# A nanobody against a loop-borne phenylalanine and its surroundings

A phenylalanine sits on a loop near the amino terminus of UPF0398 protein FD06_GL000141, a target from Lactobacillaceae. Neighboring helices and loops add further aromatic rings, leucines and lysines to the site, and the binder facing them is a nanobody (VHH). All structures and binding effects described here are computed, so they are plausible estimates and not measurements.

Target: MNRIWITGYRNYELGIFKNDDAKVKIIKQIIKRKILEYVEDGLEWVISGGNLGVEQWASEVVCDLKNNYEDQMIKNAIILPFEDFGNAWKENNKENLFKLLNEADFHLSLSQDGYKSPIQFKNYQKFMLKHTDKALLIYDSEHLGKSQYDLNKIIEYNKQNPSYDYEIIDFYELQELANEIQYKEY

Starting nanobody: QVQLVESGGGLVQAGGSLRLSCAASRRSSSIILMAWFRQAPGKEREFVAKIYWSIGDTTYGDSVKGRFTISRDKGKNTVYLQMDSLKPEDTAVYYCAAVFLDEEDYYGDDGLYWGQGTQVTVSS

Here is the predicted structure of the unmutated complex.
């Protein structure tokens, strides 16, 4: 397994409205733990989208790993469904996306046009499935969110391609991992 | 296309109570969550409370825990904010916000829909 698609909740779907919310640190530590586990199995690329939340946090985790560990060879790619993705966001969110794109090892907009229709998101999902070996999804079916569309496509793809693996971290598992972090002593 | 209509703001004395309402134009099956924010003059918009629409889980900002209660009526697509033990520092414009699940909806404003706001003034 060489390339992983990481996706999941947007920050606002988790009720996270501040950049320094403590839940962000915990979720990024969980993503980091998973990436390091996969690196031991041959992971070279983390591939994510540009959406606020899990997609951007995954890119940030890879950048942090590369900066803090001299022998980390992990790379990140950011794939956008269309050229002007995020242009209608608030200024600070546009600036954060631009920073992440500049720091990424690779980025690509799939459509040269701006947003025209939902087919652009479906084409994005097809691209992500075809260019990765596994998906990691931070999502819980009891708390409906936009990444339900990603989960549906991943399940459908796995049925047709049984070698394509995926892992879901739900709120129960997030809580267990958060508790483990909290119980660690100085 | 989506409209959020707040009501229930006004002037109230410290220690008093007030109830805000916000009705959404969409059916509840498409709502992921609704939330309340507030903004005092010269300050940044502050998170107050949220409720996940389907299961009813709630979260509160630290400054309002124990005094404010968020609730919803799924049949009316309406969220409420019950504000008890009001303080002068609760004076602000209160905004309703919502997140919808819609495959065809590309949010221009970070995925949140906003109401116009309702003024709450707490006098000493």
């Amino acid at each position: 397994m060489n390339r992983i698609w990481i996706t999941g909740y947007r920050n606002y779907e988790l009720g996270i409205f501040k950049n320094d919310d403590a839940k962000v640190k915990i979720i990024k530590q969980i993503i980091k733990r998973k990436i390091l586990e996969y690196v031991e199995d041959g992971l070279e690329w983390v591939i994510s989208g540009g959406n606020l939340g899990v997609e951007q946090w995954a890119s940030e985790v890879v950048c942090d790993l590369k900066n803090n560990y001299e022998d980390q060879m992990i790379k990140n790619a950011i794939i956008l469904p269309f050229e002007d993705f995020g242009n209608a966001w608030k200024e600070n969110n546009k600036e954060n996306l631009f920073k992440l794109l500049n720091e990424a090892d690779f980025h690509l907009s799939l459509s040269q046009d701006g947003y025209k229709s939902p087919i652009q998101f479906k084409n994005y999902q097809k691209f992500m499935l075809k260019h990765t070996d596994k998906a990691l999804l931070i999502y819980d079916s009891e708390h409906l969110g936009k990444s339900q569309y990603d989960l549906n496509k991943i399940i459908e793809y796995n049925k047709q391609n049984p070698s394509y693996d995926y892992e879901i971290i739900d709120f129960y598992e997030l809580q267990e991992l958060a508790n483990e972090i909290q119980y660690k002593e100085y | 296309q989506v409209q959020l209509v707040e009501s229930g703001g006004g002037l109230v004395q410290a220690g008093g109570s007030l109830r805000l309402s916000c009705a959404a134009s969409r059916r509840s099956s498409s709502i992921i969550l609704m939330a309340w924010f507030r903004q005092a003059p010269g300050k940044e918009r502050e998170f107050v409370a949220k409720i996940y629409w389907s299961i009813g889980d709630t979260t509160y900002g630290d400054s309002v825990k124990g005094r404010f209660t968020i609730s919803r009526d799924k049949g009316k697509n309406t969220v409420y904010l019950q504000m008890d033990s009001l303080k002068p520092e609760d004076t602000a414009v209160y905004y309703c916000a919502a997140v919808f699940l819609d495959e065809e909806d590309y949010y221009g404003d970070d995925g949140l829909y906003w109401g116009q706001g309702t003024q709450v003034t707490v006098s000493s």

Numbering is sequential along each chain and follows no antibody scheme. At the outset, the nanobody's framework residues Phe37 and Phe47 rest on that phenylalanine, target Phe17. Its CDR2 loop meets target Glu13 and His143, while the long CDR3 reaches from target Tyr12 to Phe121 and Tyr149. Each variant is made from, and compared with, the best design so far, called the incumbent.

## CDR3 and the target's aromatic rings

The triple substitution G108L/G111N/L112E, all in CDR3, scores far below the starting design and yields no reliable pose. In the incumbent, Leu112 lies against target Tyr12 and Phe17, Gly111 grazes Tyr12, and Gly108 grazes target Ala88 and Trp89. A carboxylate is a poor partner for those ring faces, and replacing glycines restricts a loop, but the three effects cannot be separated. The starting design stays.

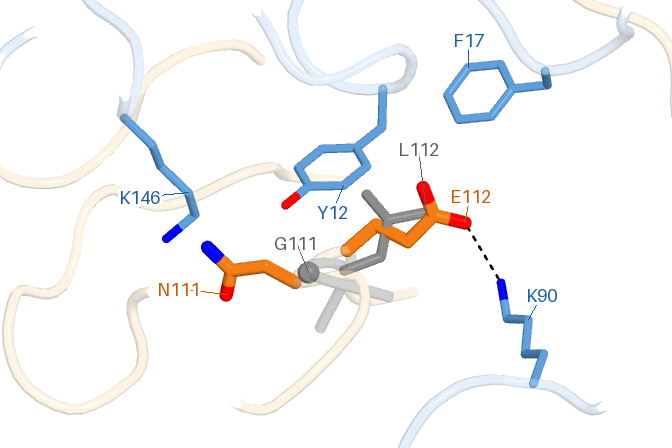
L112E and G111N near target Tyr12, Phe17, Lys90 and Lys146, with old side chains gray, new ones orange and target residues blue. In every panel, a dashed line is a polar contact in that particular model; a bond that most other predictions lack is treated as absent in the text.

With Y106L, predicted affinity is essentially unchanged. The binder's Tyr106 nestles among target Phe82, Phe85, Tyr115 and Phe121 and hydrogen-bonds to the backbone of Gly86, whereas leucine keeps only Phe121. A new salt bridge from binder Asp110 to target Lys90 may offset the loss. The substitution is not kept.

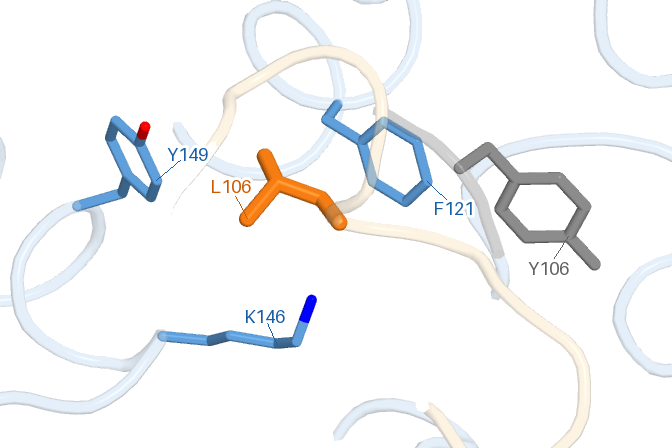
Y106L beside target Phe121, Lys146 and Tyr149, with the old binder superposed on the new pose.

Next door, Y107A scores level with the incumbent. The binder's Tyr107 only brushes target Lys146, and alanine has no persistent partner, so the ring appears to contribute little. The incumbent is retained.

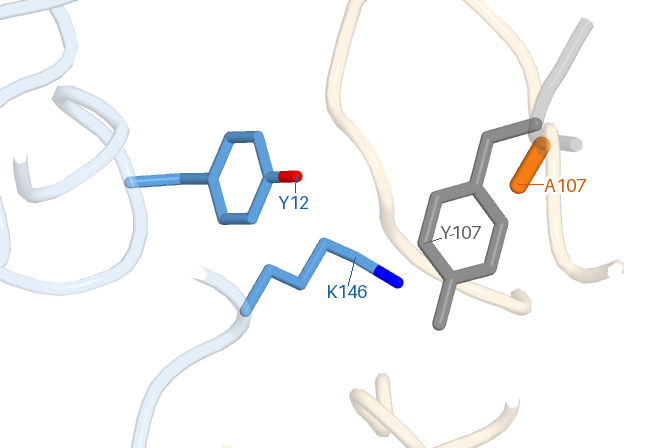
Y107A near target Tyr12 and Lys146.

L101F is predicted to leave binding about as it is. The binder's Leu101 rests on target Leu144 and Tyr149; phenylalanine keeps both, reaches Gln148 and adds a backbone hydrogen bond to Tyr149. Meanwhile binder Glu103 loses its salt bridge to target Lys122, so the larger side chain may merely trade some contacts for others. Leucine stays.

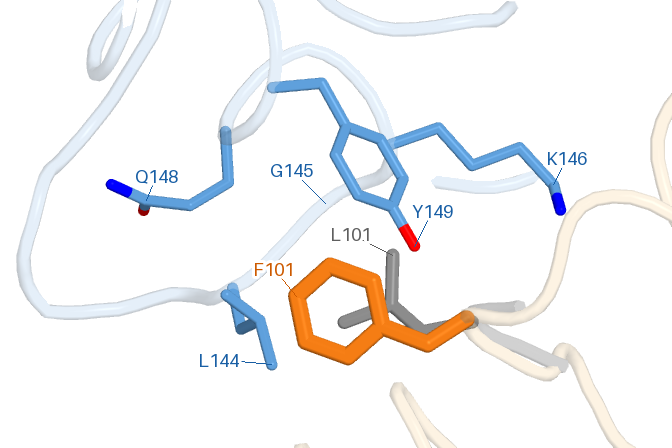
L101F among target Leu144, Gly145, Lys146, Gln148 and Tyr149.

## CDR2 and the surface around target Lys90

The combination Y52F/Y107K/D109E is predicted to improve binding. In CDR2, Tyr52 hydrogen-bonds to the backbone of target Glu13 and leans on His143; lacking the hydroxyl, Phe52 settles on target Leu14, a natural partner for a nonpolar ring. Nearby, binder Lys50 gains a hydrogen bond to the backbone of target Gly15.

In CDR3, the longer Glu109 lies along target Lys90, which Asp109 hardly reaches, while Lys107 finds no lasting partner. No single substitution can take the credit, and all three pass into the new incumbent.

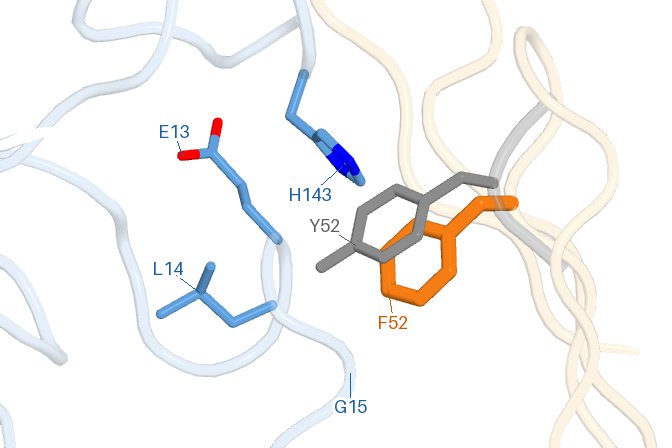
Y52F with target Glu13, Leu14, Gly15 and His143.

With D110E, predicted affinity decreases. The incumbent's Asp110 fits against target Leu52, Trp89 and Lys90, hydrogen-bonding to Asn93 and to the Lys90 backbone. Glutamate preserves the charge and the Asn93 bond but gives up Trp89 and the backbone bond, suggesting that an extra methylene misplaces the carboxylate. Aspartate is retained.

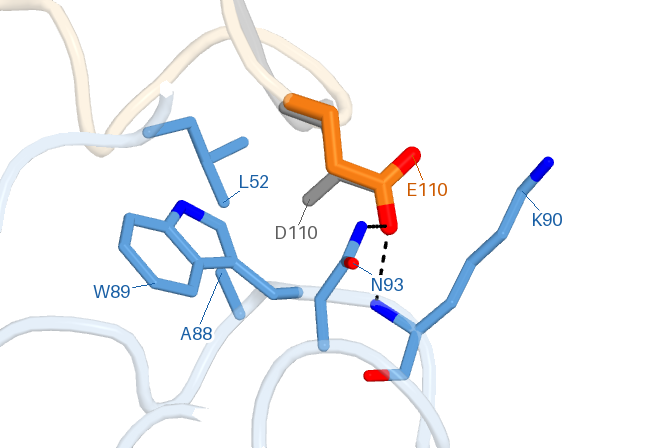
D110E amid target Leu52, Ala88, Trp89, Lys90 and Asn93.

D110I scores far below the incumbent. Isoleucine cannot make the aspartate's side-chain hydrogen bonds, and it only skims target Tyr12, Leu52 and Asn93. Despite its hydrophobic neighbors, this position seems to call for a polar group, and the variant is dropped.

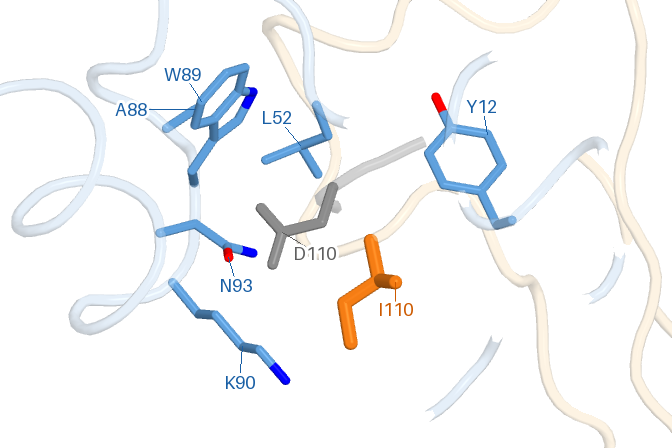
D110I near target Tyr12, Leu52, Trp89, Lys90 and Asn93.

D110N is predicted to impair binding, though less than isoleucine does. Asparagine is close to aspartate in size but neutral, and of the original contacts it holds only the hydrogen bond to target Asn93. Taken together, the three replacements suggest that both short reach and negative charge matter, so Asp110 stays.

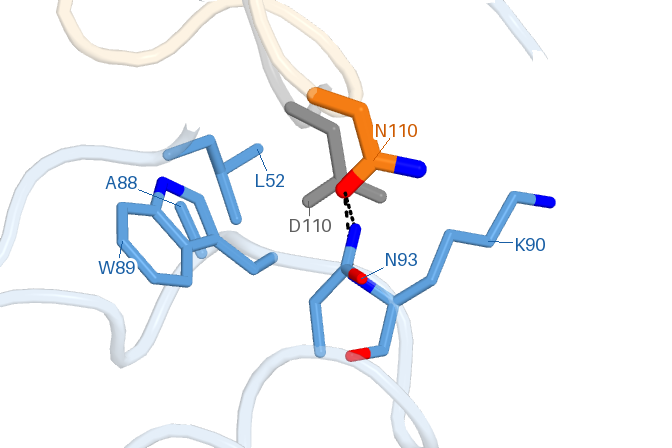
D110N facing target Leu52, Trp89, Lys90 and Asn93.

## CDR3 from target Phe17 to the rim

L112F lowers predicted affinity sharply. The incumbent's Leu112 rests on target Phe17, and phenylalanine touches Tyr12 as well. However, binder Phe52 moves from target Leu14 to His143, and binder Lys50 loses its bond to target Gly15. The bulkier ring may push the nanobody out of register, and it is not adopted.

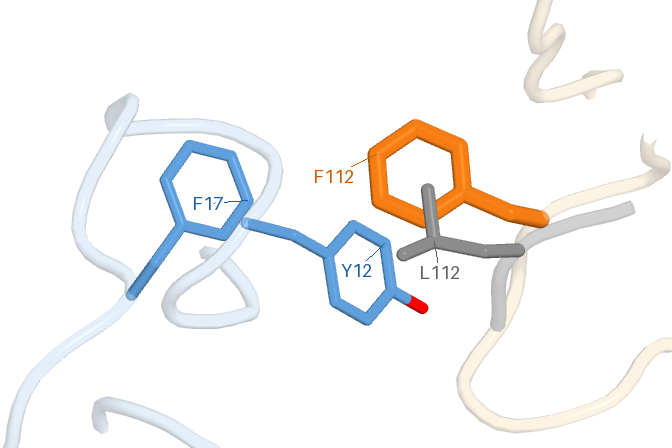
L112F against target Tyr12 and Phe17.

G108V scores above the incumbent. The binder's Gly108 has no consistent partner, and valine merely grazes target Trp89, while backbone hydrogen bonds from binder Phe100 and Leu101 to target Lys146 disappear. The contacts do not explain the gain, although a branched residue might steady the loop. Val108 is carried forward.

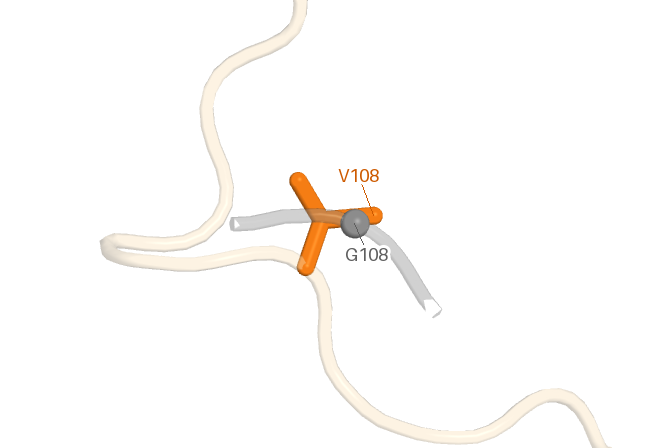
G108V, with no target residue close enough to be drawn.

With E104P, predicted affinity increases. The binder's Glu104 only just reaches target Pro118, and proline makes no sustained contact. Around it, however, binder Leu101 and Glu103 gain backbone hydrogen bonds to target Lys146, and binder Asp105 comes to rest on target Tyr12. Proline restricts backbone rotation and may hold CDR3 in a shape that presents these neighbors well. This variant becomes the incumbent.

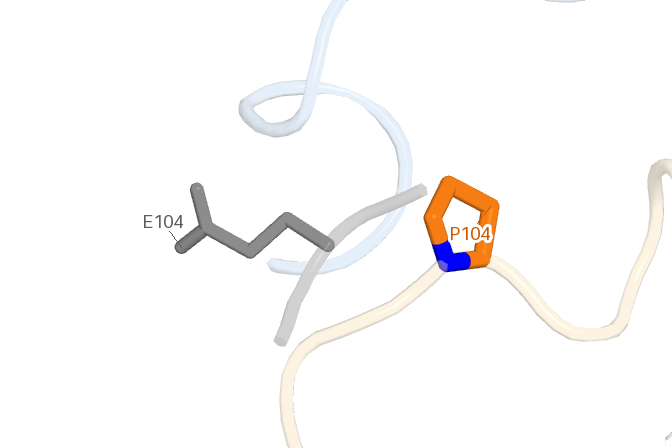
E104P, with the old binder superposed on the new pose and no target residue near enough to show.

L112A is predicted to impair binding severely, and the complex can no longer be modelled with confidence. Alanine lacks most of the nonpolar surface that the binder's Leu112 lays on target Phe17. Since phenylalanine also fares badly here, the position appears to need a hydrophobic side chain of closely matched size and shape. Leucine remains.

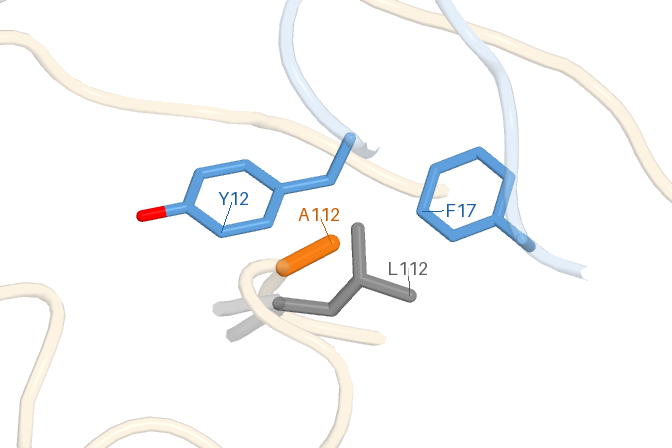
L112A opposite target Tyr12 and Phe17.

G111A scores well below the incumbent, by a wide margin. The binder's Gly111 lightly touches target Tyr12, and the added methyl group presses on that ring. Elsewhere in CDR3, Tyr106 loses a hydrogen bond to target Tyr115, and Glu109 loses its backbone pairing with target Lys90. The loop probably needs either glycine's small size or its backbone freedom, and Gly111 is kept.

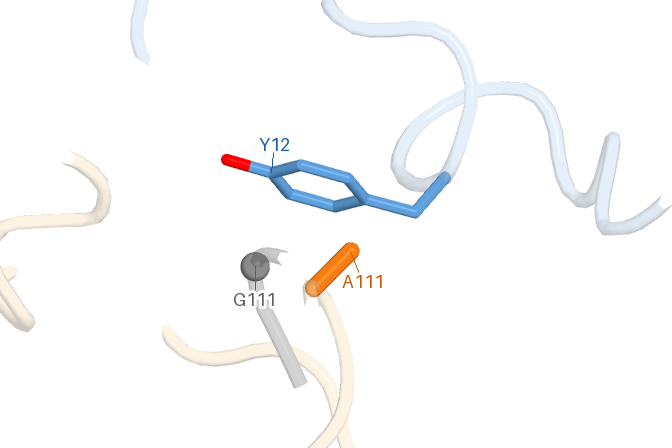
G111A next to target Tyr12.

## Target His143 and the flanks of the site

I55T, in CDR2, is predicted to improve binding. The binder's Ile55 lies on target His143, whereas the smaller threonine scarcely meets it; binder Lys107 also leaves target Tyr115. These losses do not account for the result, though a polar residue may be better suited to the edge of the interface. Thr55 joins the incumbent.

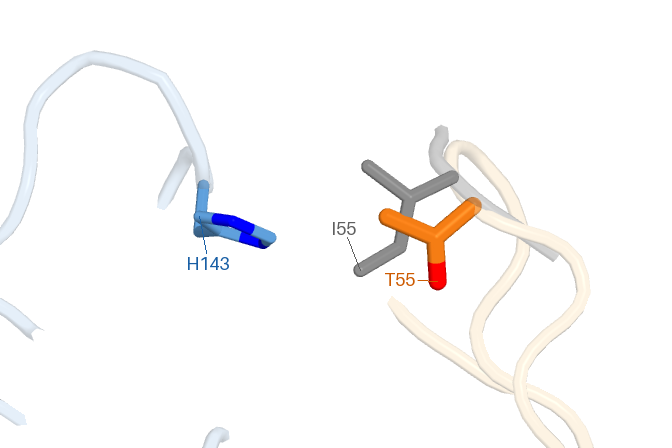
I55T beside target His143.

With L33F/Y106R/E109F, predicted affinity decreases steeply. In CDR1, Phe33 packs against target Tyr12 and Glu13, which Leu33 only brushes. In CDR3, Arg106 still lies on target Tyr115 but lacks the tyrosine's hydrogen bond to it and its contact with Phe121. Phe109 stays on target Lys90 but loses Trp89 and the backbone pairing. Binder Phe52 again shifts from target Leu14 to His143. Any of the three substitutions could be responsible, and none is kept.

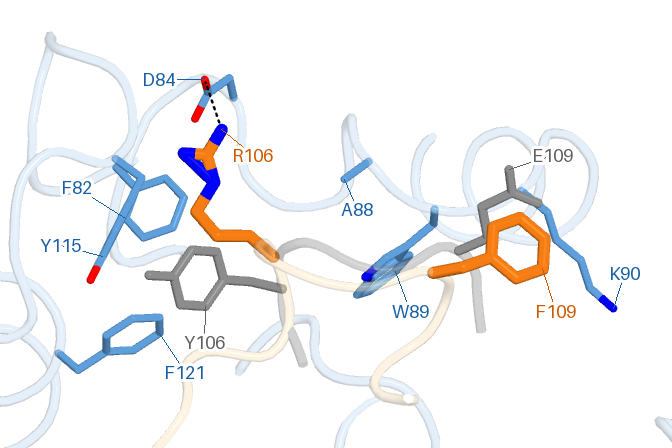
Y106R and E109F among target Phe82, Trp89, Lys90, Tyr115 and Phe121.

## The interface as a whole

The best design carries Y52F/I55T/E104P/Y107K/G108V/D109E. It scores far above the starting nanobody, and its interface is predicted with confidence.

Final nanobody: QVQLVESGGGLVQAGGSLRLSCAASRRSSSIILMAWFRQAPGKEREFVAKIFWSTGDTTYGDSVKGRFTISRDKGKNTVYLQMDSLKPEDTAVYYCAAVFLDEPDYKVEDGLYWGQGTQVTVSS

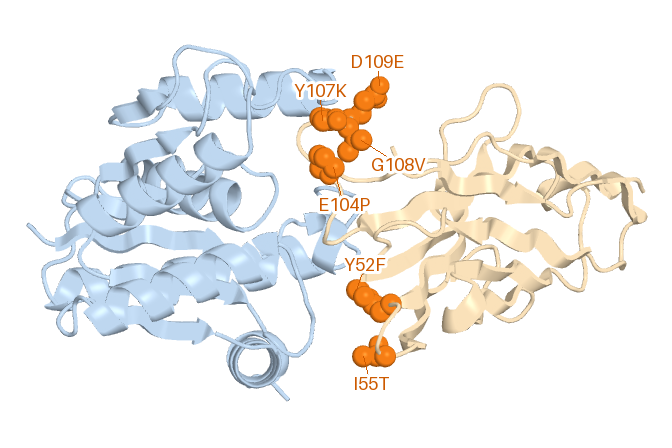
The final complex, with the target pale blue, the binder pale orange and the side chains that differ from the start as orange spheres.

The predictions favor a binder that covers target Phe17 with the framework rings of Phe37 and Phe47 and with a leucine at 112, avoiding both larger and smaller side chains there. The adjacent position 111 is best left as glycine. At 110, aspartate is preferred to longer, neutral or hydrophobic replacements, although it is not among the persistent contacts of the final model.

Around this center, binder Phe52 lies on target Leu14, and binder Glu109 meets target Trp89 and Lys90, though these two substitutions are assessed only within a group. Binder Asp105 forms a salt bridge with target Arg10, and the backbone of binder Leu101 and Glu103 holds target Lys146. Binder Tyr106 faces target Tyr115 and Phe121. In the starting design, leucine serves about equally at 106, as does phenylalanine at 101.

At the margins, the predictions favor proline at 104 and valine at 108, perhaps for shaping CDR3, and a small polar threonine at 55. Added bulk facing target Tyr12 and Phe17 is best avoided, even where it appears to make new contacts.